# Reading a Nanobody Interface, One Mutation at a Time

What does a small antibody domain need in order to hold a surface that is oily in one place and charged in the next? The target is an ImmA/IrrE family metallo-endopeptidase from Micrococcales, and the sequence shown may be one domain of it. The site is built from helices and the loops between them. Leucines L90, L114, L117 and L125 offer greasy surface, while R91, R94 and R122 bring positive charge and E111 and E129 bring negative charge. A binder has to bury oil against oil without stranding a charge or forcing in a side chain that doesn't fit.

Every structure here is a computed model, and every verdict on binding is a prediction drawn from how that modelled interface scores, not a laboratory measurement.

Target: MFDPWLVLRGQPHIRLEWATLEGRVGETNGVDLIRLDTRLLQVERRCVLTHELVHVAAAHRGCQPVTVERGVRRRCSELLIHVQDLRRELRWARSMGELAAELWVTERVLEDRLTHLTQQERNYLATGETAALTA

The binder is a nanobody, which meets its target through three loops: CDR1, CDR2 and CDR3. Residues are numbered sequentially along each chain.

Starting binder: QVQLVESGGGLVQVGGSLRLSCVVSGSIKDPIVIGWYRQAPGKRREMVADIKLFGPKNYAGSVKGRFTISRDNAKKTSYLQMNNVKPEDTGVYYCRLGNSGDYWGQGTQVTVSS

Here is the predicted structure of the unmutated complex.
Amino acid sequence: MFDPWLVLRGQPHIRLEWATLEGRVGETNGVDLIRLDTRLLQVERRCVLTHELVHVAAAHRGCQPVTVERGVRRRCSELLIHVQDLRRELRWARSMGELAAELWVTERVLEDRLTHLTQQERNYLATGETAALTA
Amino acid sequence: QVQLVESGGGLVQVGGSLRLSCVVSGSIKDPIVIGWYRQAPGKRREMVADIKLFGPKNYAGSVKGRFTISRDNAKKTSYLQMNNVKPEDTGVYYCRLGNSGDYWGQGTQVTVSS
């Protein structure tokens, strides 16, 4: 399972700060500072930290265009949700909220994952055939 | 606003067949689950079948092999094909969407007579 706290620990140059943020839940300067909103729940912290770590890994400084943000959301969702786990939990889930909870992600992250599935992943989710996941 | 409208209920003889439809309208992306539930008089509402966004299906044991659920995402419609119906299948059948919240239809009556 992906653990953004372990990733953060492995990058000691990055400072984590907690603050009440206006109009957003996380932010970064793309170099050495990540701020998370103090009001976040534990699962939200996991997802928002992952999102900001993707920005740092890409060296994104300042505001990014919508297309770049969509790519960050896609990458974040792929790190947090492995397609095999998605297939396993989808079989039994009765709602978006239940599915997100079982995957230990927010509904926003789950929506991003579903929106950006590759055709190979869609085929795997439908059939269970691992050959559809070839690289 | 999301609305669900069930149709296709009615009177059916034991051993017969009936097809229920649930049409979804309103501003909603493809739901990850569409389900059919039923409630007989004096009983709790129970799951009959559901179908997931990419095709996986679940059935209550009492209907497995007799009922088939399907979905047509282009028409925003789920179908419940009821074959070889039994008296215990009598009840009000409800469509449910599982998304950020629970959305339910008003229900359609199915009555199985001998």

In the starting model, binder I32 and V33 (CDR1) pack near target S95, M96, L99 and R94. Binder K52 and N58 (CDR2) hydrogen-bond to the target backbone around R91, and F54 (CDR2) sits among the leucines. In CDR3, R96, N99 and S100 add hydrogen bonds. This binder is the first parent. Each step mutates the current parent, and a mutant replaces it only if it is predicted to be better.

## 1. F54->A

Q: F54 lies in CDR2. What happens when its aromatic ring is cut back to a single methyl group?

A: The mutant is a far poorer predicted binder, and the parent stays. In the parent, F54 packs on target L90, L114, L117, R122 and L125. For A54 the model gives no placement that can be trusted, so its new contacts can't be read. The likely reason is size: alanine is too small to cover the greasy surface that phenylalanine covers.

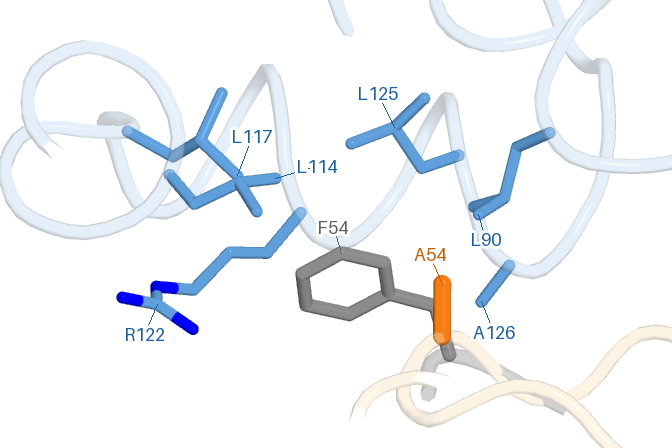
Binder F54->A near target L90, L114, L117, R122, L125 and A126, with the old side chain in gray, the new one in orange and the target in blue. Only one of the repeated predictions is pictured each time, with dashes for its possible hydrogen bonds; the text follows the consensus of the predictions, so the two can differ.

## 2. D30->F

Q: D30 sits in CDR1 and has no steady contact with the target. What does an aromatic ring do in place of its negative charge?

A: It makes a far better predicted binder, which becomes the new parent. F30 packs on target E111, L114 and T115, where D30 held nothing. The whole pose shifts as well: binder L53 now packs on L114 and I32 reaches R94, while the CDR3 hydrogen bonds from R96 to R94 and from N99 to M96 disappear. A plausible reading is that an oily ring suits the surface around L114 better than a charged acid does, and that this outweighs the lost bonds.

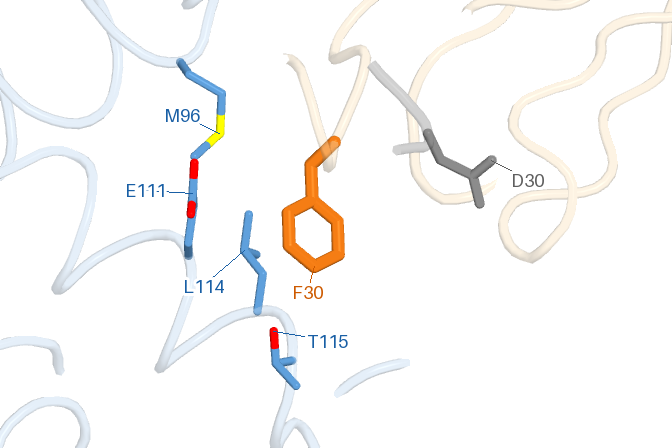
Binder D30->F near target M96, E111, L114 and T115.

## 3. D50->N

Q: D50 is in CDR2, again without a steady target contact. Does it matter if its charge is removed while its size stays nearly the same?

A: It does, since the mutant is a poorer predicted binder and the parent is kept. The contacts say little: D50 holds nothing firmly, and N50 only grazes target R94. Perhaps a negative charge near the positive R94 helps even without a settled contact, but that is a tentative inference.

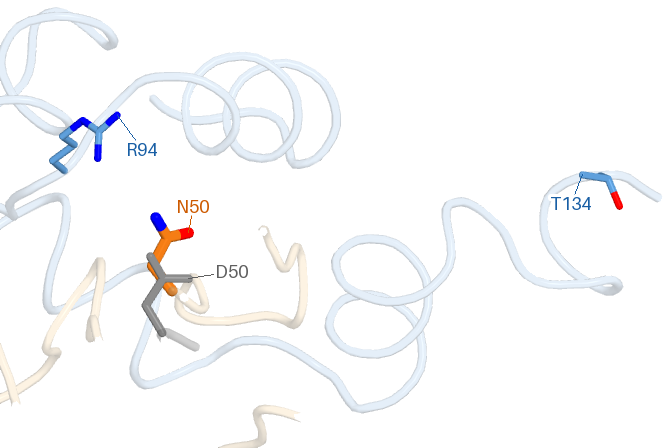
Binder D50->N near target R94 and T134.

## 4. V33->R

Q: V33, in CDR1, is small and oily. What if it becomes a long, positively charged arginine?

A: The result is a far poorer predicted binder, so the parent stands. V33 packs on target R94, and R33 puts a second positive charge close to that same residue. Repulsion between like charges is the probable cause.

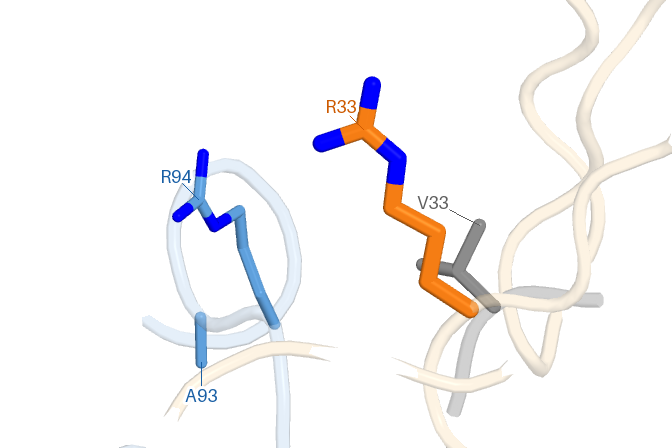
Binder V33->R near target A93 and R94.

## 5. F30->Y / K52->Y / N58->Q

Q: Three mutations arrive together, one in CDR1 and two in CDR2. How does the parent cope with losing F30, K52 and N58 at once?

A: Badly: the triple mutant is a far poorer predicted binder, and the parent remains. In the parent, F30 packs on target E111, L114 and T115, K52 hydrogen-bonds to the backbone of R91, and N58 packs on T134. None of the three new side chains has a reliable modelled position. The contacts therefore can't explain the drop, and no single mutation can be blamed for it.

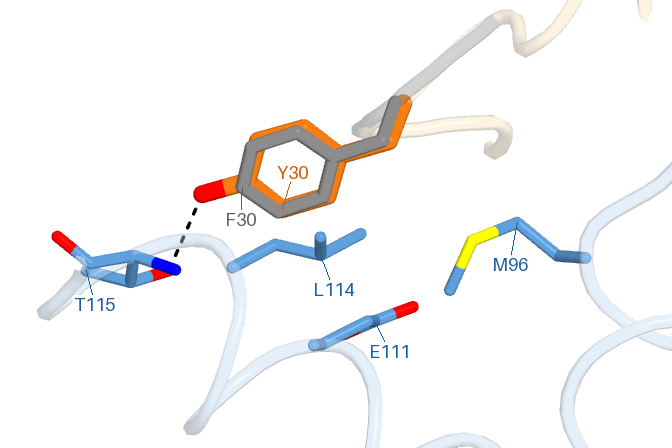
Binder F30->Y near target M96, E111, L114 and T115.

## 6. D50->N / F54->W / K57->R

Q: All three of these mutations fall in CDR2. One removes a charge, one enlarges an aromatic ring, and one swaps lysine for arginine, keeping the charge. What is the combined effect?

A: This too is a far poorer predicted binder, and the parent carries on. F54 packs on target L90, L117, R122, L125 and A126, whereas D50 and K57 have no steady contact. The mutant's placement is again too uncertain to interpret. D50->N was unfavorable alone in step 3, but the shares of the other two mutations can't be separated here.

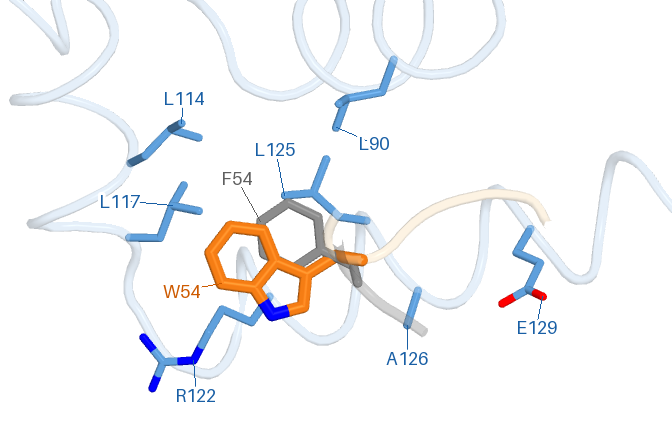
Binder F54->W near target L90, L114, L117, R122, L125, A126 and E129.

## 7. P56->G

Q: P56 is a CDR2 residue with a rigid ring. What changes when glycine, with no side chain at all, takes its place?

A: The mutant is a far better predicted binder and becomes the new parent. P56 only brushes target A126 and T130. With G56, the binder's own backbone hydrogen-bonds to E129, and the backbone of neighboring G55 does the same. Removing the bulky ring probably lets this stretch of backbone come close to E129.

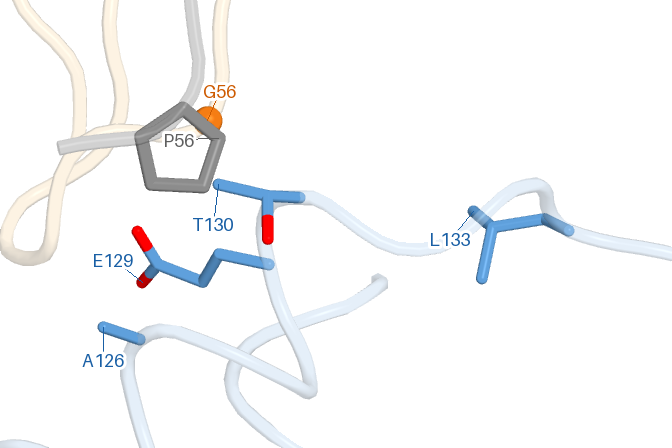
Binder P56->G near target A126, E129, T130 and L133.

## 8. L53->K

Q: L53, in CDR2, is oily. Could a lysine serve there, with negatively charged E129 in the neighborhood?

A: Not well, as the mutant is a poorer predicted binder and the parent is retained. L53 packs on target L114, but K53 merely grazes E129 and forms no salt bridge. Binder F54 also loses its packing on L114, although F30 gains some on M96. The likely cost is replacing an oily contact with a charge that finds no firm partner.

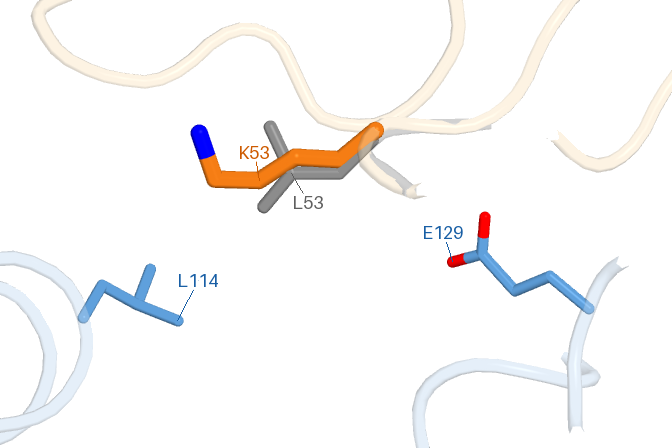
Binder L53->K near target L114 and E129.

## 9. K29->T / G98->E / N99->E

Q: One mutation in CDR1 removes a positive charge, and two in CDR3 add negative ones. What do they do together?

A: Together they give a better predicted binder, the new parent. In CDR1, K29 only grazes target E111 and T115, while T29 hydrogen-bonds to E111. In CDR3, G98 hardly meets R94, but binder E98 forms a salt bridge with it. N99 hydrogen-bonds to the target's own E98, while binder E99 packs on S95 and M96 and hydrogen-bonds to the backbone of M96. Opposite charges meeting at R94 offer a sensible explanation, though this step alone can't divide the credit.

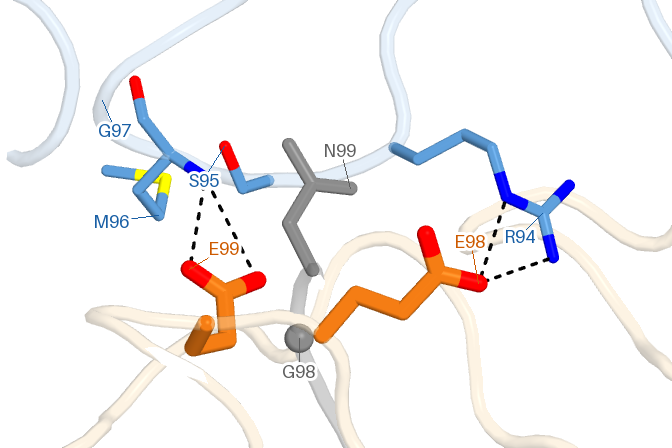
Binder G98->E and N99->E near target R94, S95, M96 and G97.

## 10. T29->K

Q: Suppose only position 29 in CDR1 goes back to lysine, with E98 and E99 left in place. What follows?

A: Almost nothing: the mutant is about an equal predicted binder, and the parent stays. The hydrogen bond from T29 to target E111 is lost, and K29 only skims that residue. So the bond seems to add little, and the gain in step 9 more likely rests on the two CDR3 glutamates, taken as a pair.

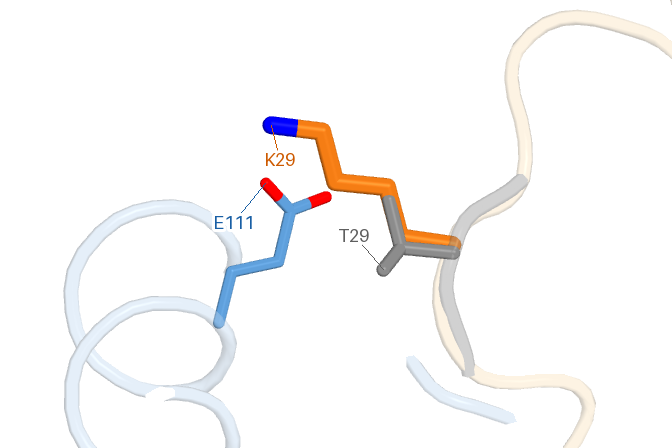
Binder T29->K near target E111.

## 11. F54->W

Q: In step 6, tryptophan at CDR2 position 54 came with two companions. How does it do alone?

A: Alone, it is still a far poorer predicted binder, and the parent holds its place. F54 packs on target L90, L114, L117, L125, A126 and E129. W54 keeps L117, L125, A126 and E129 and adds R122, but loses L90 and L114. The backbone hydrogen bond to E129 survives. Tryptophan's greater bulk may fit this surface poorly, though the modest change in contacts doesn't fully account for so large a drop.

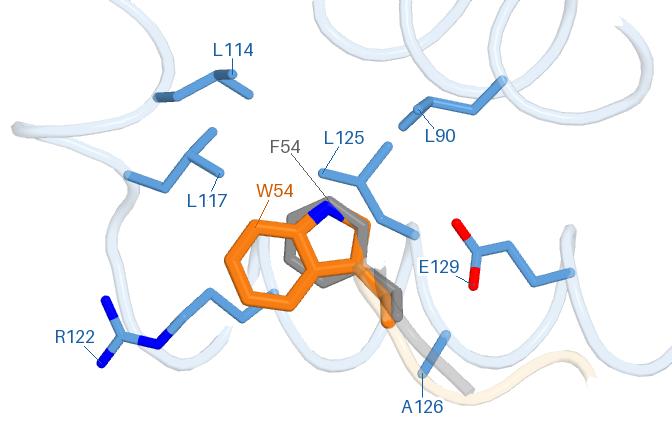
Binder F54->W near target L90, L114, L117, R122, L125, A126 and E129.

## 12. F54->G

Q: What if position 54 has no side chain at all?

A: The mutant is a far poorer predicted binder, so the parent is unchanged. G54 only skims target L125, A126 and E129, and the backbone hydrogen bonds from positions 54 and 55 to E129 both vanish. The simplest inference is that without the ring there is too little oily surface to hold this part of CDR2 in place.

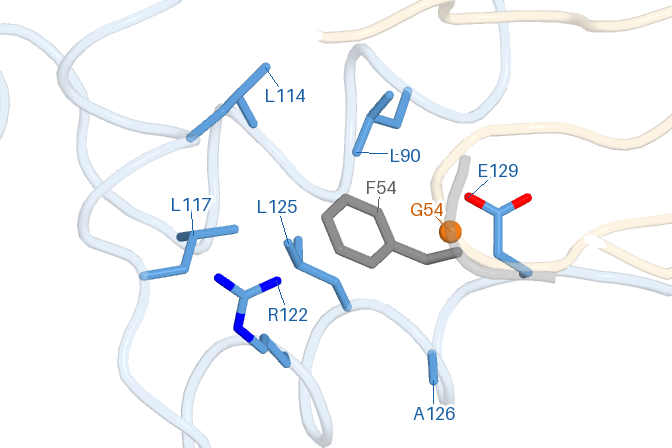
Binder F54->G near target L90, L114, L117, R122, L125, A126 and E129.

## 13. I32->Y

Q: I32 lies in CDR1. Does a larger, aromatic side chain with a hydroxyl group improve on it?

A: No, it is a far poorer predicted binder, and the parent continues. Yet Y32 touches more of the target: it keeps L90, R94, S95 and M96, adds A93 and L99, and hydrogen-bonds to the backbone of A93. The losses are elsewhere in the binder, where T29 drops its bond to E111, V33 its packing on R94, and D50 its salt bridge with R94. The extra bulk probably disturbs these neighbors.

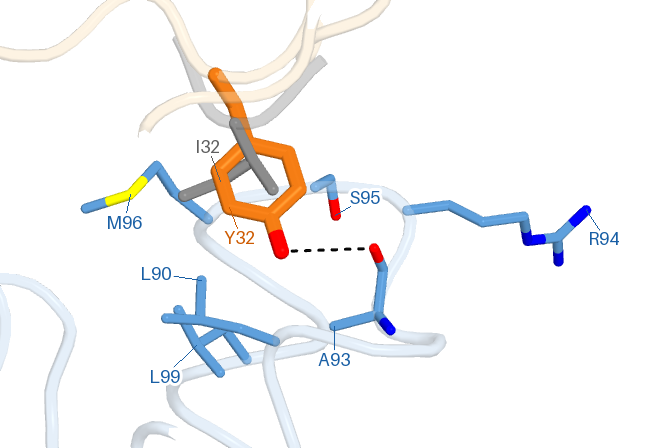
Binder I32->Y near target L90, A93, R94, S95, M96 and L99.

## 14. F30->Y / I32->V / F54->P

Q: Here two CDR1 residues change modestly, and F54 in CDR2 becomes proline. How does the trio fare?

A: It is a far poorer predicted binder, and the parent stays. Y30 keeps target L114 and T115 and gains a hydrogen bond to T115, but loses E111. V32 gives up only L90. P54 keeps L90, L125 and E129 but loses L114, L117, A126 and its backbone hydrogen bond. Position 54 shows the widest loss, which agrees with the earlier steps there, but the trio leaves each mutation's share unresolved.

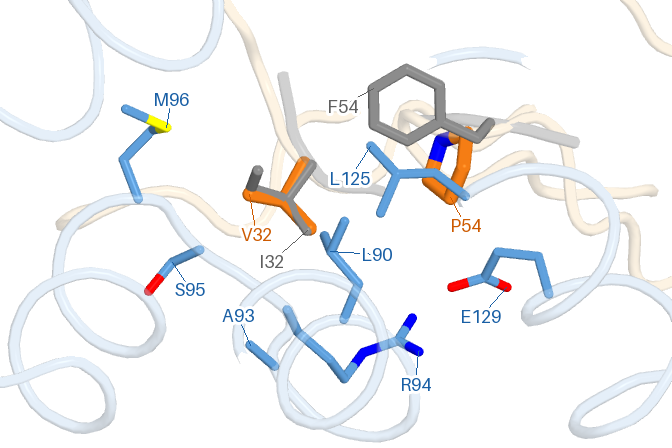
Binder I32->V and F54->P near target L90, A93, R94, S95, M96, L125 and E129.

## 15. I32->T

Q: Threonine is smaller than isoleucine and more polar. Is it an acceptable stand-in at position 32?

A: The mutant is a poorer predicted binder, and the parent remains. T32 keeps target R94 and S95 and hydrogen-bonds to the backbone of M96, but its packing on L90 and M96 is gone. Binder E99 also stops packing on M96, and T29 loses its bond to E111. One polar bond apparently doesn't repay the lost oily contact.

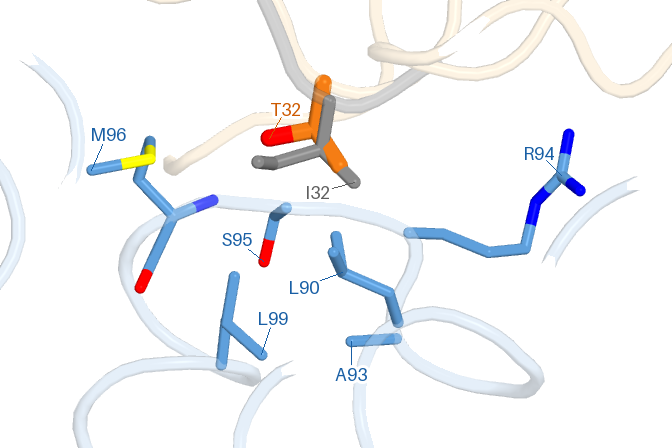
Binder I32->T near target L90, A93, R94, S95, M96 and L99.

## 16. L53->I

Q: Leucine and isoleucine have the same atoms, branched differently. Does CDR2 position 53 notice the exchange?

A: Hardly, for the mutant is about an equal predicted binder, and the parent is kept. L53 packs on target L114, while I53 just grazes L90 and E129. The similar oiliness of the two side chains may explain the tie, even though the packing on L114 is lost.

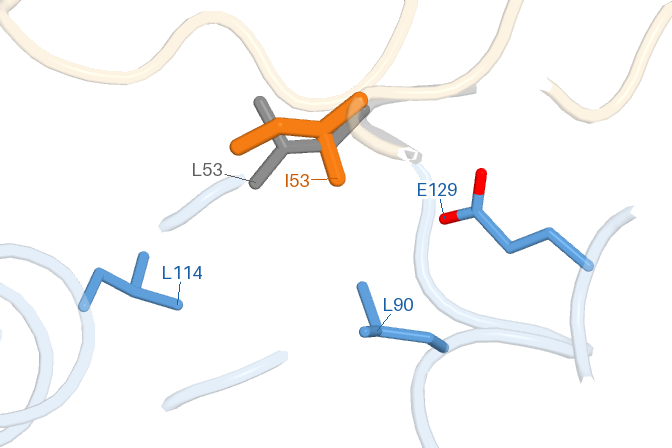
Binder L53->I near target L90, L114 and E129.

## What this target wants from a binder

The best design overall is the parent formed at step 9, a far better predicted binder than the starting one. It differs from the start by K29->T, D30->F, P56->G, G98->E and N99->E.

Final binder: QVQLVESGGGLVQVGGSLRLSCVVSGSITFPIVIGWYRQAPGKRREMVADIKLFGGKNYAGSVKGRFTISRDNAKKTSYLQMNNVKPEDTGVYYCRLEESGDYWGQGTQVTVSS

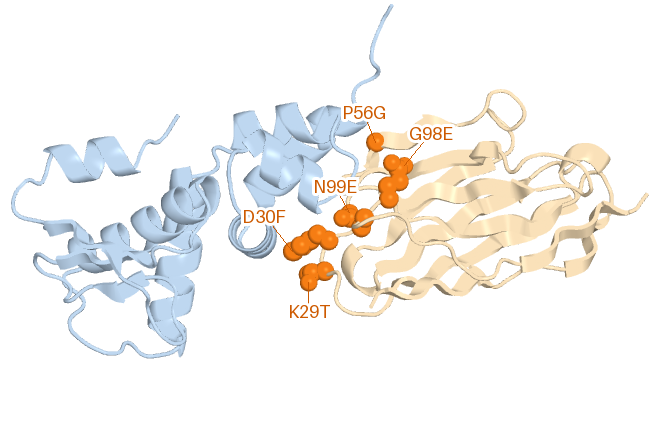
The whole final complex, with the target in pale blue, the binder in pale orange and the side chains that differ from the start as orange spheres.

Q: So what do the predictions favor at this site?

A: First, phenylalanine at position 54, set among target L90, L114, L117, L125 and A126. Alanine, glycine and tryptophan each fail badly there alone, so both too little bulk and too much look harmful. Phenylalanine at 30 adds a second aromatic contact, by L114 and T115; tyrosine there was tried only in company, so its own effect is unknown.

Position 32 favors a mid-sized oily side chain. Isoleucine does better than threonine or tyrosine, and valine was never tested alone. Position 53 accepts leucine or isoleucine but not lysine. Glycine at 56 goes with backbone hydrogen bonds to E129, so bulk there is best avoided.

Around target R94, the predictions favor negative charge, from D50 and the E98/E99 pair, and disfavor an added positive charge at position 33. Position 29 seems forgiving. The broader lesson is that a longer list of contacts doesn't guarantee a better predicted binder: Y32 gains contacts of its own while its neighbors lose theirs.